Nanobody replacements against a DUF2533 domain-containing protein

The target was a DUF2533 domain-containing protein from Bacillales.

Target sequence: MSVHKDLINHAANQNKTYQVFQELDQQRENYIEEAVELCKQGLPFSTDKINEVTNRMNKINLRFVPTRKNVTIEMVREYVKSLTNQQ

Starting nanobody, numbered sequentially rather than by an antibody scheme: QVQLVESGGGLVQAGGSLRLSCAASGSVKHILSMGWYRQAPGKQRELVATIFSSGTIAYADSVKGRFTISRDNAKNTVYLQMNSLKPEDTAVYYCRHLESKNGIRTDYWGQGTQVTVSS

The two are predicted to dock like this:
């Protein structure tokens, strides 16, 4: 009984950890899209919130999950520039 | 489909105030930002203010300190409080909702509401 309960708790904890990672990944994507939109509008933007989430994701101990790279201001500018060149 | 309904425009004396509202109806999903743009005769449409789903707010330099954007998520409504209005604020004001789902961006625009500031 005790061992069975422990195995169920381990599975539930692993699922919760993966859900937290997925939520952070969605939040990171939303901040990236926000920075891109501000950049497209010629408004001041920051990557600080993107990289705060990136750092939190990289601290989560999950097997077989590659680390995420920080996003720089120049990466955002180059991406936005590439969108206009594709038009 | 999302439909945007704008209200609150009109004629006002310089130094006065107006409050614009933009209510979204229909299936409102995956909003990245809500905002206001304006277009004066003979000019290009320009950003006035935007509020992101994160709560981040940005203003055009010409309206900072005078205009305030806010939202009511329960009503899917975005507001623009315009104070200390100037004749150069005269324009048609458009509400914009930007949705982003799976990397696909969709713009929704209102019909526009006229704001006229007399000297």
């Amino acid at each position: 009984m005790s061992v069975h309960k422990d195995l169920i708790n381990h599975a539930a904890n692993q699922n919760k950890t993966y859900q937290v990672f997925q939520e952070l990944d969605q939040q990171r994507e939303n901040y990236i899209e926000e920075a891109v939109e501000l950049c497209k509008q010629g408004l001041p933007f920051s990557t600080d919130k993107i990289n705060e989430v990136t750092n939190r994701m990289n601290k989560i101990n999950l097997r077989f999950v590659p680390t995420r790279k920080n996003v720089t201001i120049e990466m955002v500018r180059e991406y936005v520039k590439s969108l206009t060149n594709q038009q | 489909q999302v439909q945007l309904v704008e209200s609150g425009g009109g004629l006002v004396q310089a130094g006065g105030s107006l409050r614009l509202s933009c209510a979204a109806s229909g299936s409102v999903k995956h909003i990245l930002s809500m905002g206001w743009y304006r277009q004066a005769p003979g000019k290009q449409r320009e950003l006035v203010a935007t509020i992101f789903s994160s709560g981040t707010i940005a203003y055009a330099d010409s309206v900072k300190g005078r205009f305030t954007i806010s939202r009511d998520n329960a009503k899917n409504t975005v507001y623009l409080q315009m104070n200390s209005l100037k004749p150069e604020d005269t324009a048609v004001y458009y509400c914009r909702h930007l949705e982003s789902k799976n990397g696909i961006r969709t713009d929704y625009w209102g019909q526009g509401t006229q704001v006229t500031v007399s000297s």

All structures and effects reported here were computational predictions, not measurements.

The first step tested p.Ser100Ala+p.Asn102Tyr against the starting design, and the predicted binding advantage went to the variant. In CDR3, Ser100 had only grazed the target's Glu33, whereas alanine packed against it, probably suiting the carbon stem of the glutamate. Tyr102 brushed the target's Glu29, where asparagine had made no lasting contact, and the binder's Leu32 gained packing on Glu34. Both replacements were carried forward.

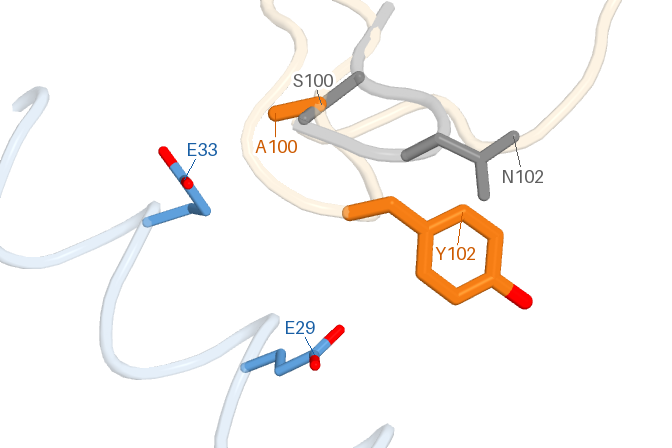
p.Ser100Ala+p.Asn102Tyr near the target's Glu29 and Glu33, with old side chains gray, new ones orange and target residues blue. Dashes in these pictures mark polar contacts in a single prediction; only those that persist from model to model count as bonds in the text.

With p.Phe52Met+p.Leu98Asp+p.Lys101Glu, predicted affinity was far lower than that of the running best. No reliable pose emerged. Phe52 in CDR2 had rested on the target's Glu34, Glu37 and Leu38, while in CDR3 Leu98 had packed on Glu37 and Lys101 had hydrogen-bonded to Gln26. Losing the ring and bringing two acids to an acidic surface were both plausible causes.

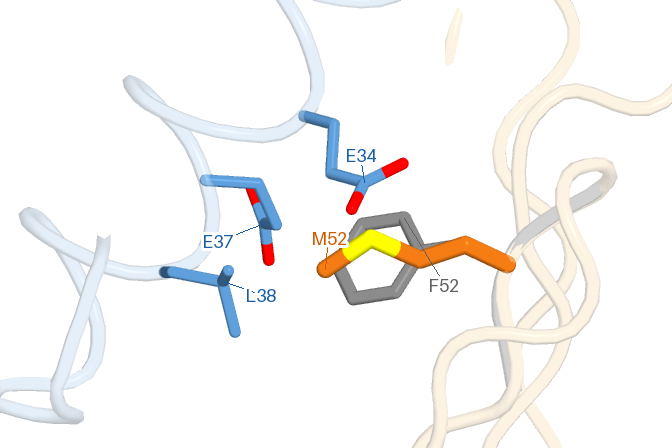
p.Phe52Met with the target's Glu34, Glu37 and Leu38.

The p.Leu32Ile+p.Phe52Ser variant looked, in the model, like a much worse binder than the running best. Its placement was uncertain. Leu32 in CDR1 had lain against the target's Glu33 and Glu34, and isoleucine branches differently. Serine was probably too small to cover the patch under Phe52.

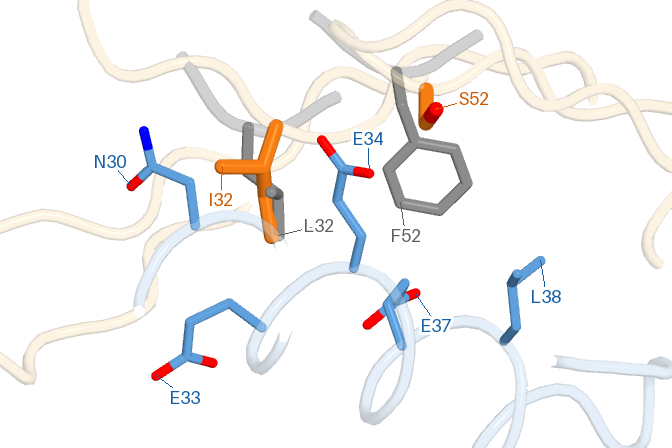
p.Leu32Ile+p.Phe52Ser with the target's Asn30, Glu33, Glu34, Glu37 and Leu38.

Following p.Thr56Met+p.Tyr59Trp+p.Arg105Glu, the target was expected to be bound far worse than by the running best. The complex could not be modelled with confidence. In CDR2, Thr56 had hydrogen-bonded to the target's Glu34 through a hydroxyl that methionine lacks, and Tyr59 had skimmed Leu43. The charge reversal in CDR3 removed the basis for Arg105's salt bridges to Glu33 and Glu37.

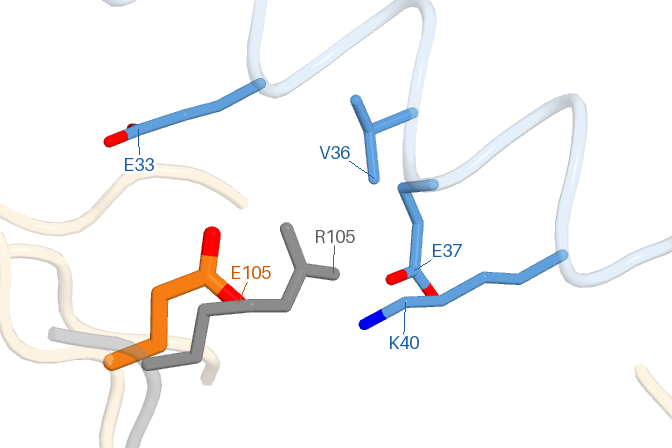
p.Arg105Glu with the target's Glu33, Val36, Glu37 and Lys40.

When p.Phe52Tyr+p.Ser54Glu+p.Ala100Gly was set against the running best, the running best held a large predicted advantage. The variant found no dependable position. Ser54 in CDR2 had hydrogen-bonded to the target's Glu34, which a glutamate would likely repel. Glycine also gave up the methyl group that had met Glu33, and tyrosine added a hydroxyl to the closely packed ring at 52.

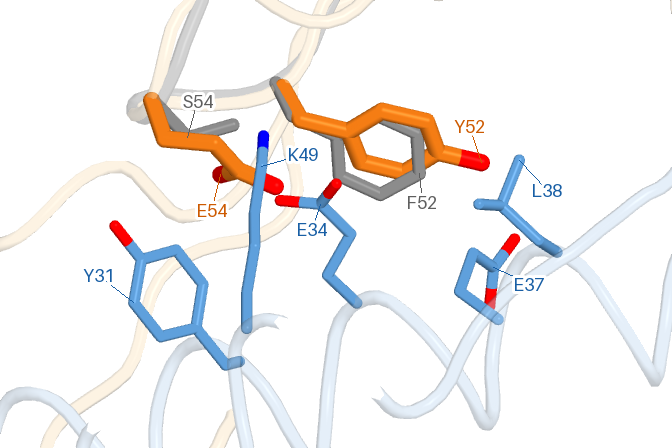
p.Phe52Tyr+p.Ser54Glu with the target's Tyr31, Glu34, Glu37, Leu38 and Lys49.

Seemingly, the computed affinity of p.Arg105Glu+p.Thr106Ser was lower than that of the running best. Arg105 had paired with the target's Glu33 and Glu37 while sitting near the like-charged Lys40. Glu105 paired with Lys40 but lay close to Glu33, apparently a poor trade. Position 106 made no stable contact either way. Since a pose survived here, the reversal alone probably did not explain the larger loss in the fourth step.

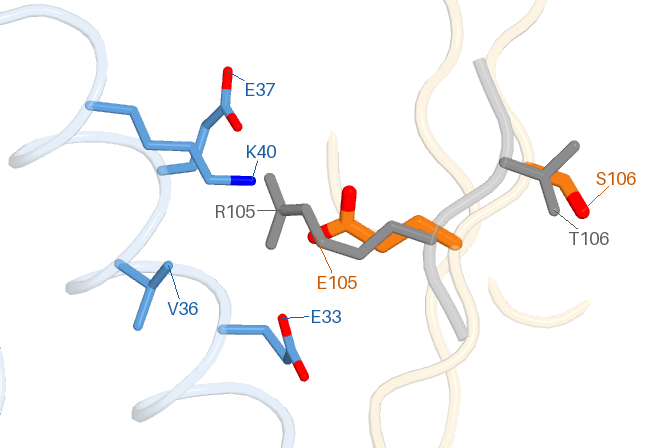
p.Arg105Glu+p.Thr106Ser with the target's Glu33, Val36, Glu37 and Lys40.

The p.Arg96Tyr+p.Leu98Pro+p.Arg105Ala variant was modelled as a far poorer binder than the running best. No trustworthy arrangement was found. All three original CDR3 residues had engaged the target's Glu37, the arginines through salt bridges and the leucine through packing. That glutamate was likely left without a charged partner, and proline may also have distorted the loop.

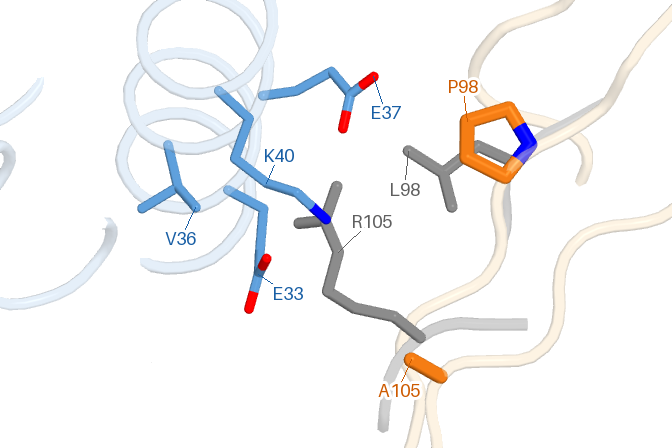
p.Leu98Pro+p.Arg105Ala with the target's Glu33, Val36, Glu37 and Lys40.

After p.Val28Ile+p.Gly103Leu+p.Arg105Phe, the target was predicted to be bound better than by the running best. Gly103 in CDR3 had hardly reached the target's Glu33, but Leu103 packed on Glu33 and Tyr79 and made a backbone hydrogen bond to Glu33. Phe105 exchanged arginine's salt bridges for packing on Glu33 and Val36, ending the charge conflict with Lys40. The binder's Tyr102 gained a backbone hydrogen bond to Glu29, while position 28 in CDR1 stayed out of contact. Nonpolar cover seemed to suit this stretch, though no single replacement could be credited. All three were kept.

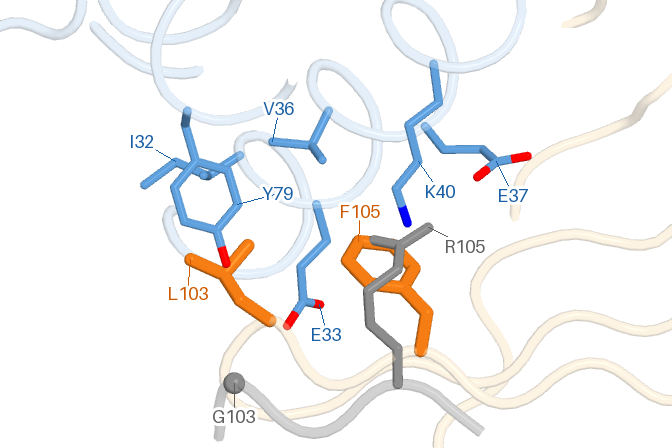
p.Gly103Leu+p.Arg105Phe with the target's Ile32, Glu33, Val36, Glu37, Lys40 and Tyr79.

For p.Leu32Val+p.Ser53Gly versus the running best, predicted binding strongly favored the running best. The shorter valine still met the target's Glu33 but no longer Glu34. Position 53 in CDR2 had no persistent contact before or after, although glycine may have loosened the loop. The binder also lost Leu47's packing on Leu43, Thr56's packing on Glu34 and a Tyr102 backbone hydrogen bond to Glu33, suggesting a wider shift in fit.

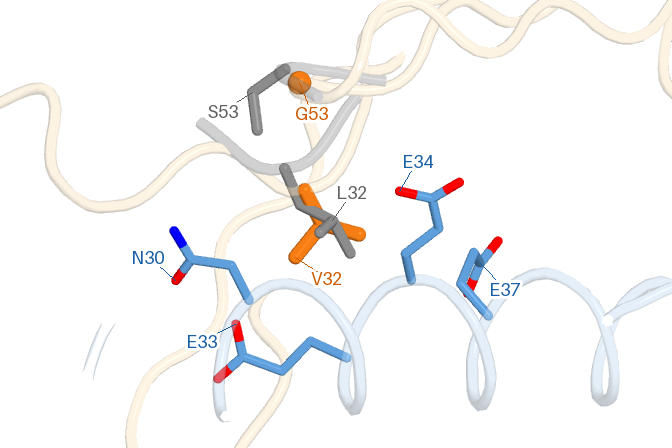
p.Leu32Val+p.Ser53Gly with the target's Asn30, Glu33, Glu34 and Glu37.

The modelled affinity of p.Phe52Leu+p.Ser54Asp+p.Arg96Ile fell far below that of the running best. Its pose was unresolved. Ser54 had packed on the target's Tyr31 and hydrogen-bonded to Glu34, an unfavorable neighbor for aspartate. Isoleucine could not replace Arg96's salt bridge to Glu37, and leucine lacked Phe52's flat face. Any of these might have contributed.

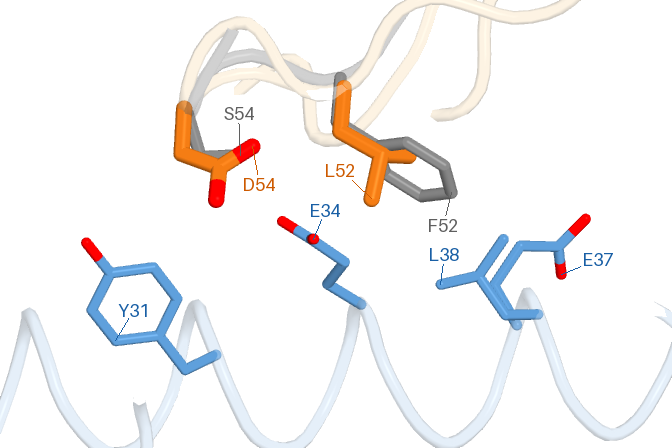
p.Phe52Leu+p.Ser54Asp with the target's Tyr31, Glu34, Glu37 and Leu38.

In the predictions, p.Leu32Phe+p.Phe52Asn+p.Leu103Asn looked like a much weaker binder than the running best. It could not be placed convincingly. Polar asparagines replaced the side chains that had covered the target's Leu38 and Tyr79, probably sacrificing hydrophobic packing, and a ring at 32 may have crowded Glu33 and Glu34.

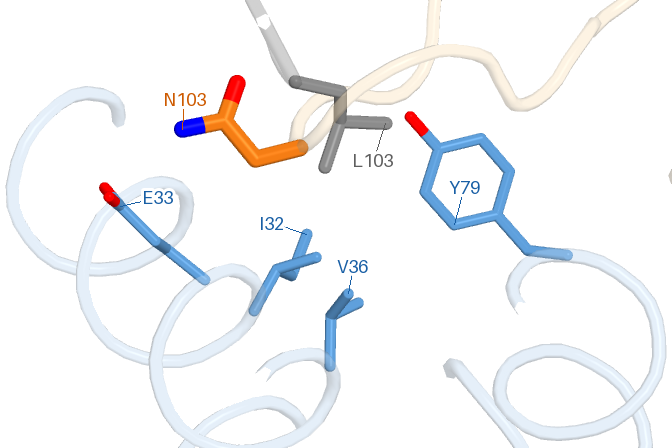
p.Leu103Asn with the target's Ile32, Glu33, Val36 and Tyr79.

Following p.Ser53Thr+p.Ala100Ser+p.Lys101Arg, the target was expected to be bound about as well as by the running best. Ser100 retained packing on the target's Glu33 and added a hydrogen bond, and the binder's Leu103 reached Val36. Arg101, however, lost lysine's hydrogen bond to Gln26 and only brushed Glu29 and Glu33. Position 53 remained out of contact. Gains and losses may have cancelled, and the running best was retained.

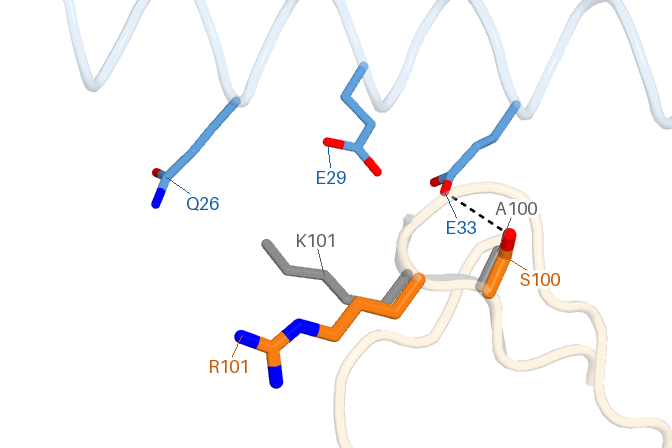
p.Ala100Ser+p.Lys101Arg with the target's Gln26, Glu29 and Glu33.

Comparing p.Thr56Arg+p.Arg96Ile+p.Ala100Gly with the running best gave the running best a wide predicted lead. No credible pose was obtained. Arginine at 56 complemented the target's Glu34 in charge, but may have been too long for threonine's close hydrogen bond and packing. The side chains that had paired with Glu37 at 96 and packed on Glu33 at 100 were also gone.

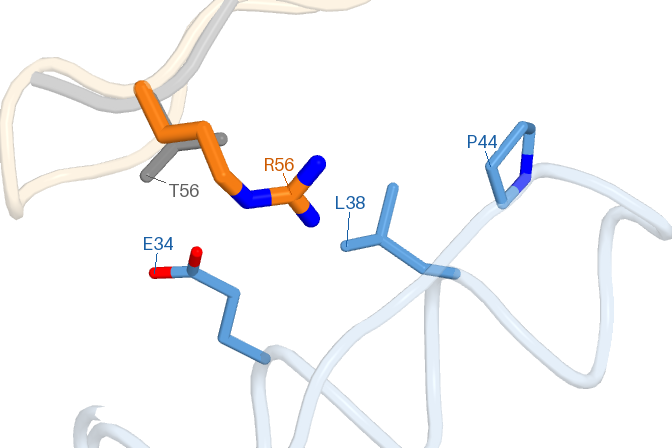
p.Thr56Arg with the target's Glu34, Leu38 and Pro44.

For p.Phe52Tyr+p.Ser53Tyr+p.Tyr102Phe, computed affinity appeared much lower than for the running best. The binding position was unclear, and the earlier contacts offered little explanation. Ser53 had made none consistently, and Tyr102's hydrogen bonds to the target's Glu29 and Glu33 were backbone bonds. The added hydroxyl at 52 or bulk at 53 may have crowded CDR2.

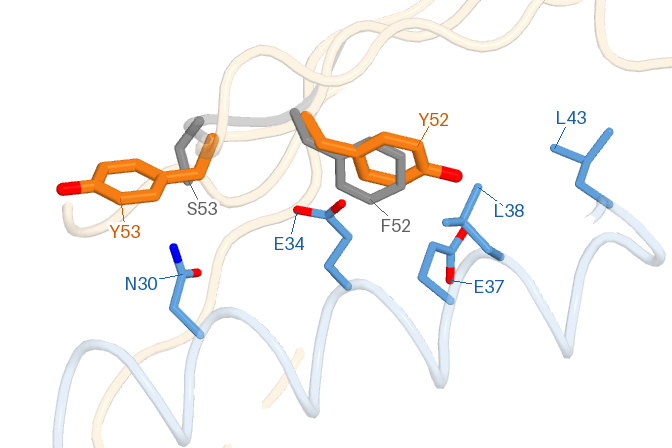
p.Phe52Tyr+p.Ser53Tyr with the target's Asn30, Glu34, Glu37, Leu38 and Leu43.

The p.Arg96Tyr+p.Leu98Tyr variant was predicted to be a far worse binder than the running best. It lacked a reliable pose. Both original residues had met the target's Glu37, and two bulky, neutral rings were probably a poor substitute for a salt bridge flanked by leucine packing.

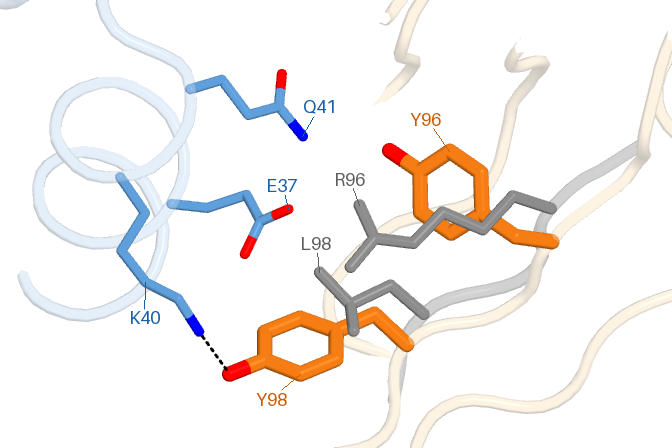
p.Arg96Tyr+p.Leu98Tyr with the target's Glu37, Lys40 and Gln41.

With p.Ile31Leu+p.Met34Thr+p.Ser53Thr, the target was expected to be bound better than by the running best. None of these positions, two in CDR1 and one in CDR2, contacted the target consistently before or after, so direct contacts did not explain the gain. The binder's Lys101 traded its hydrogen bond to Gln26 for a salt bridge to Glu29, perhaps through a change in loop positioning. All three replacements were kept.

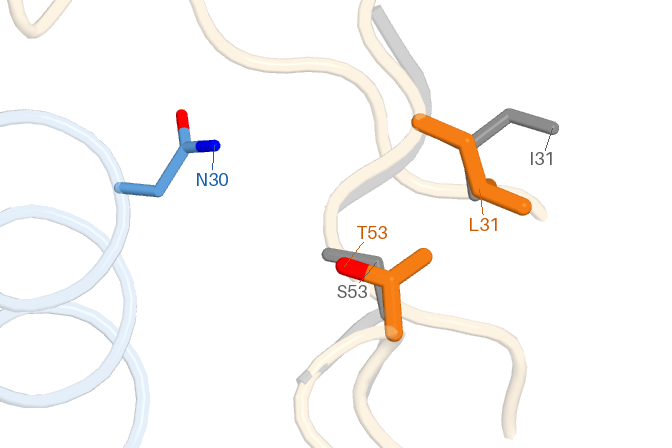
p.Ile31Leu+p.Ser53Thr with the target's Asn30.

This last variant was the overall best, with a confidently modelled interface and far better predicted binding than the starting design.

Final sequence: QVQLVESGGGLVQAGGSLRLSCAASGSIKHLLSTGWYRQAPGKQRELVATIFTSGTIAYADSVKGRFTISRDNAKNTVYLQMNSLKPEDTAVYYCRHLEAKYLIFTDYWGQGTQVTVSS

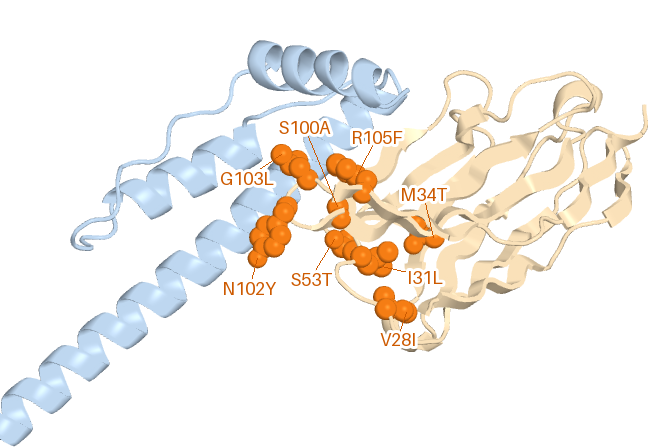
The final complex, with the target pale blue, the binder pale orange and side chains differing from the start as orange spheres.

Overall, the predictions favored a binder that covered the target's helical Glu29, Glu33, Glu34 and Glu37 with nonpolar side chains and a few well-placed polar partners. Phe52 spanned Glu34, Glu37 and Leu38, and Leu32 bridged Glu33 and Glu34. Small hydroxyl residues at 54 and 56 hydrogen-bonded to Glu34, with Thr56 also reaching Lys49. Arg96 and Leu98 held Glu37, Lys101 paired with Glu29, and the framework's Tyr37 and Leu47 met Gln41 and Leu43. Around Glu33, the favored arrangement was alanine or serine at 100, backbone hydrogen bonds from 102 and 103, and hydrophobic Leu103 and Phe105 extending to the target's Tyr79 and Val36.

The predictions disfavored new acidic residues on this face, and every variant that altered binder position 32, 52, 54, 56, 96 or 98 fared far worse. Because replacements always came in combination, these preferences remained inferences about individual positions.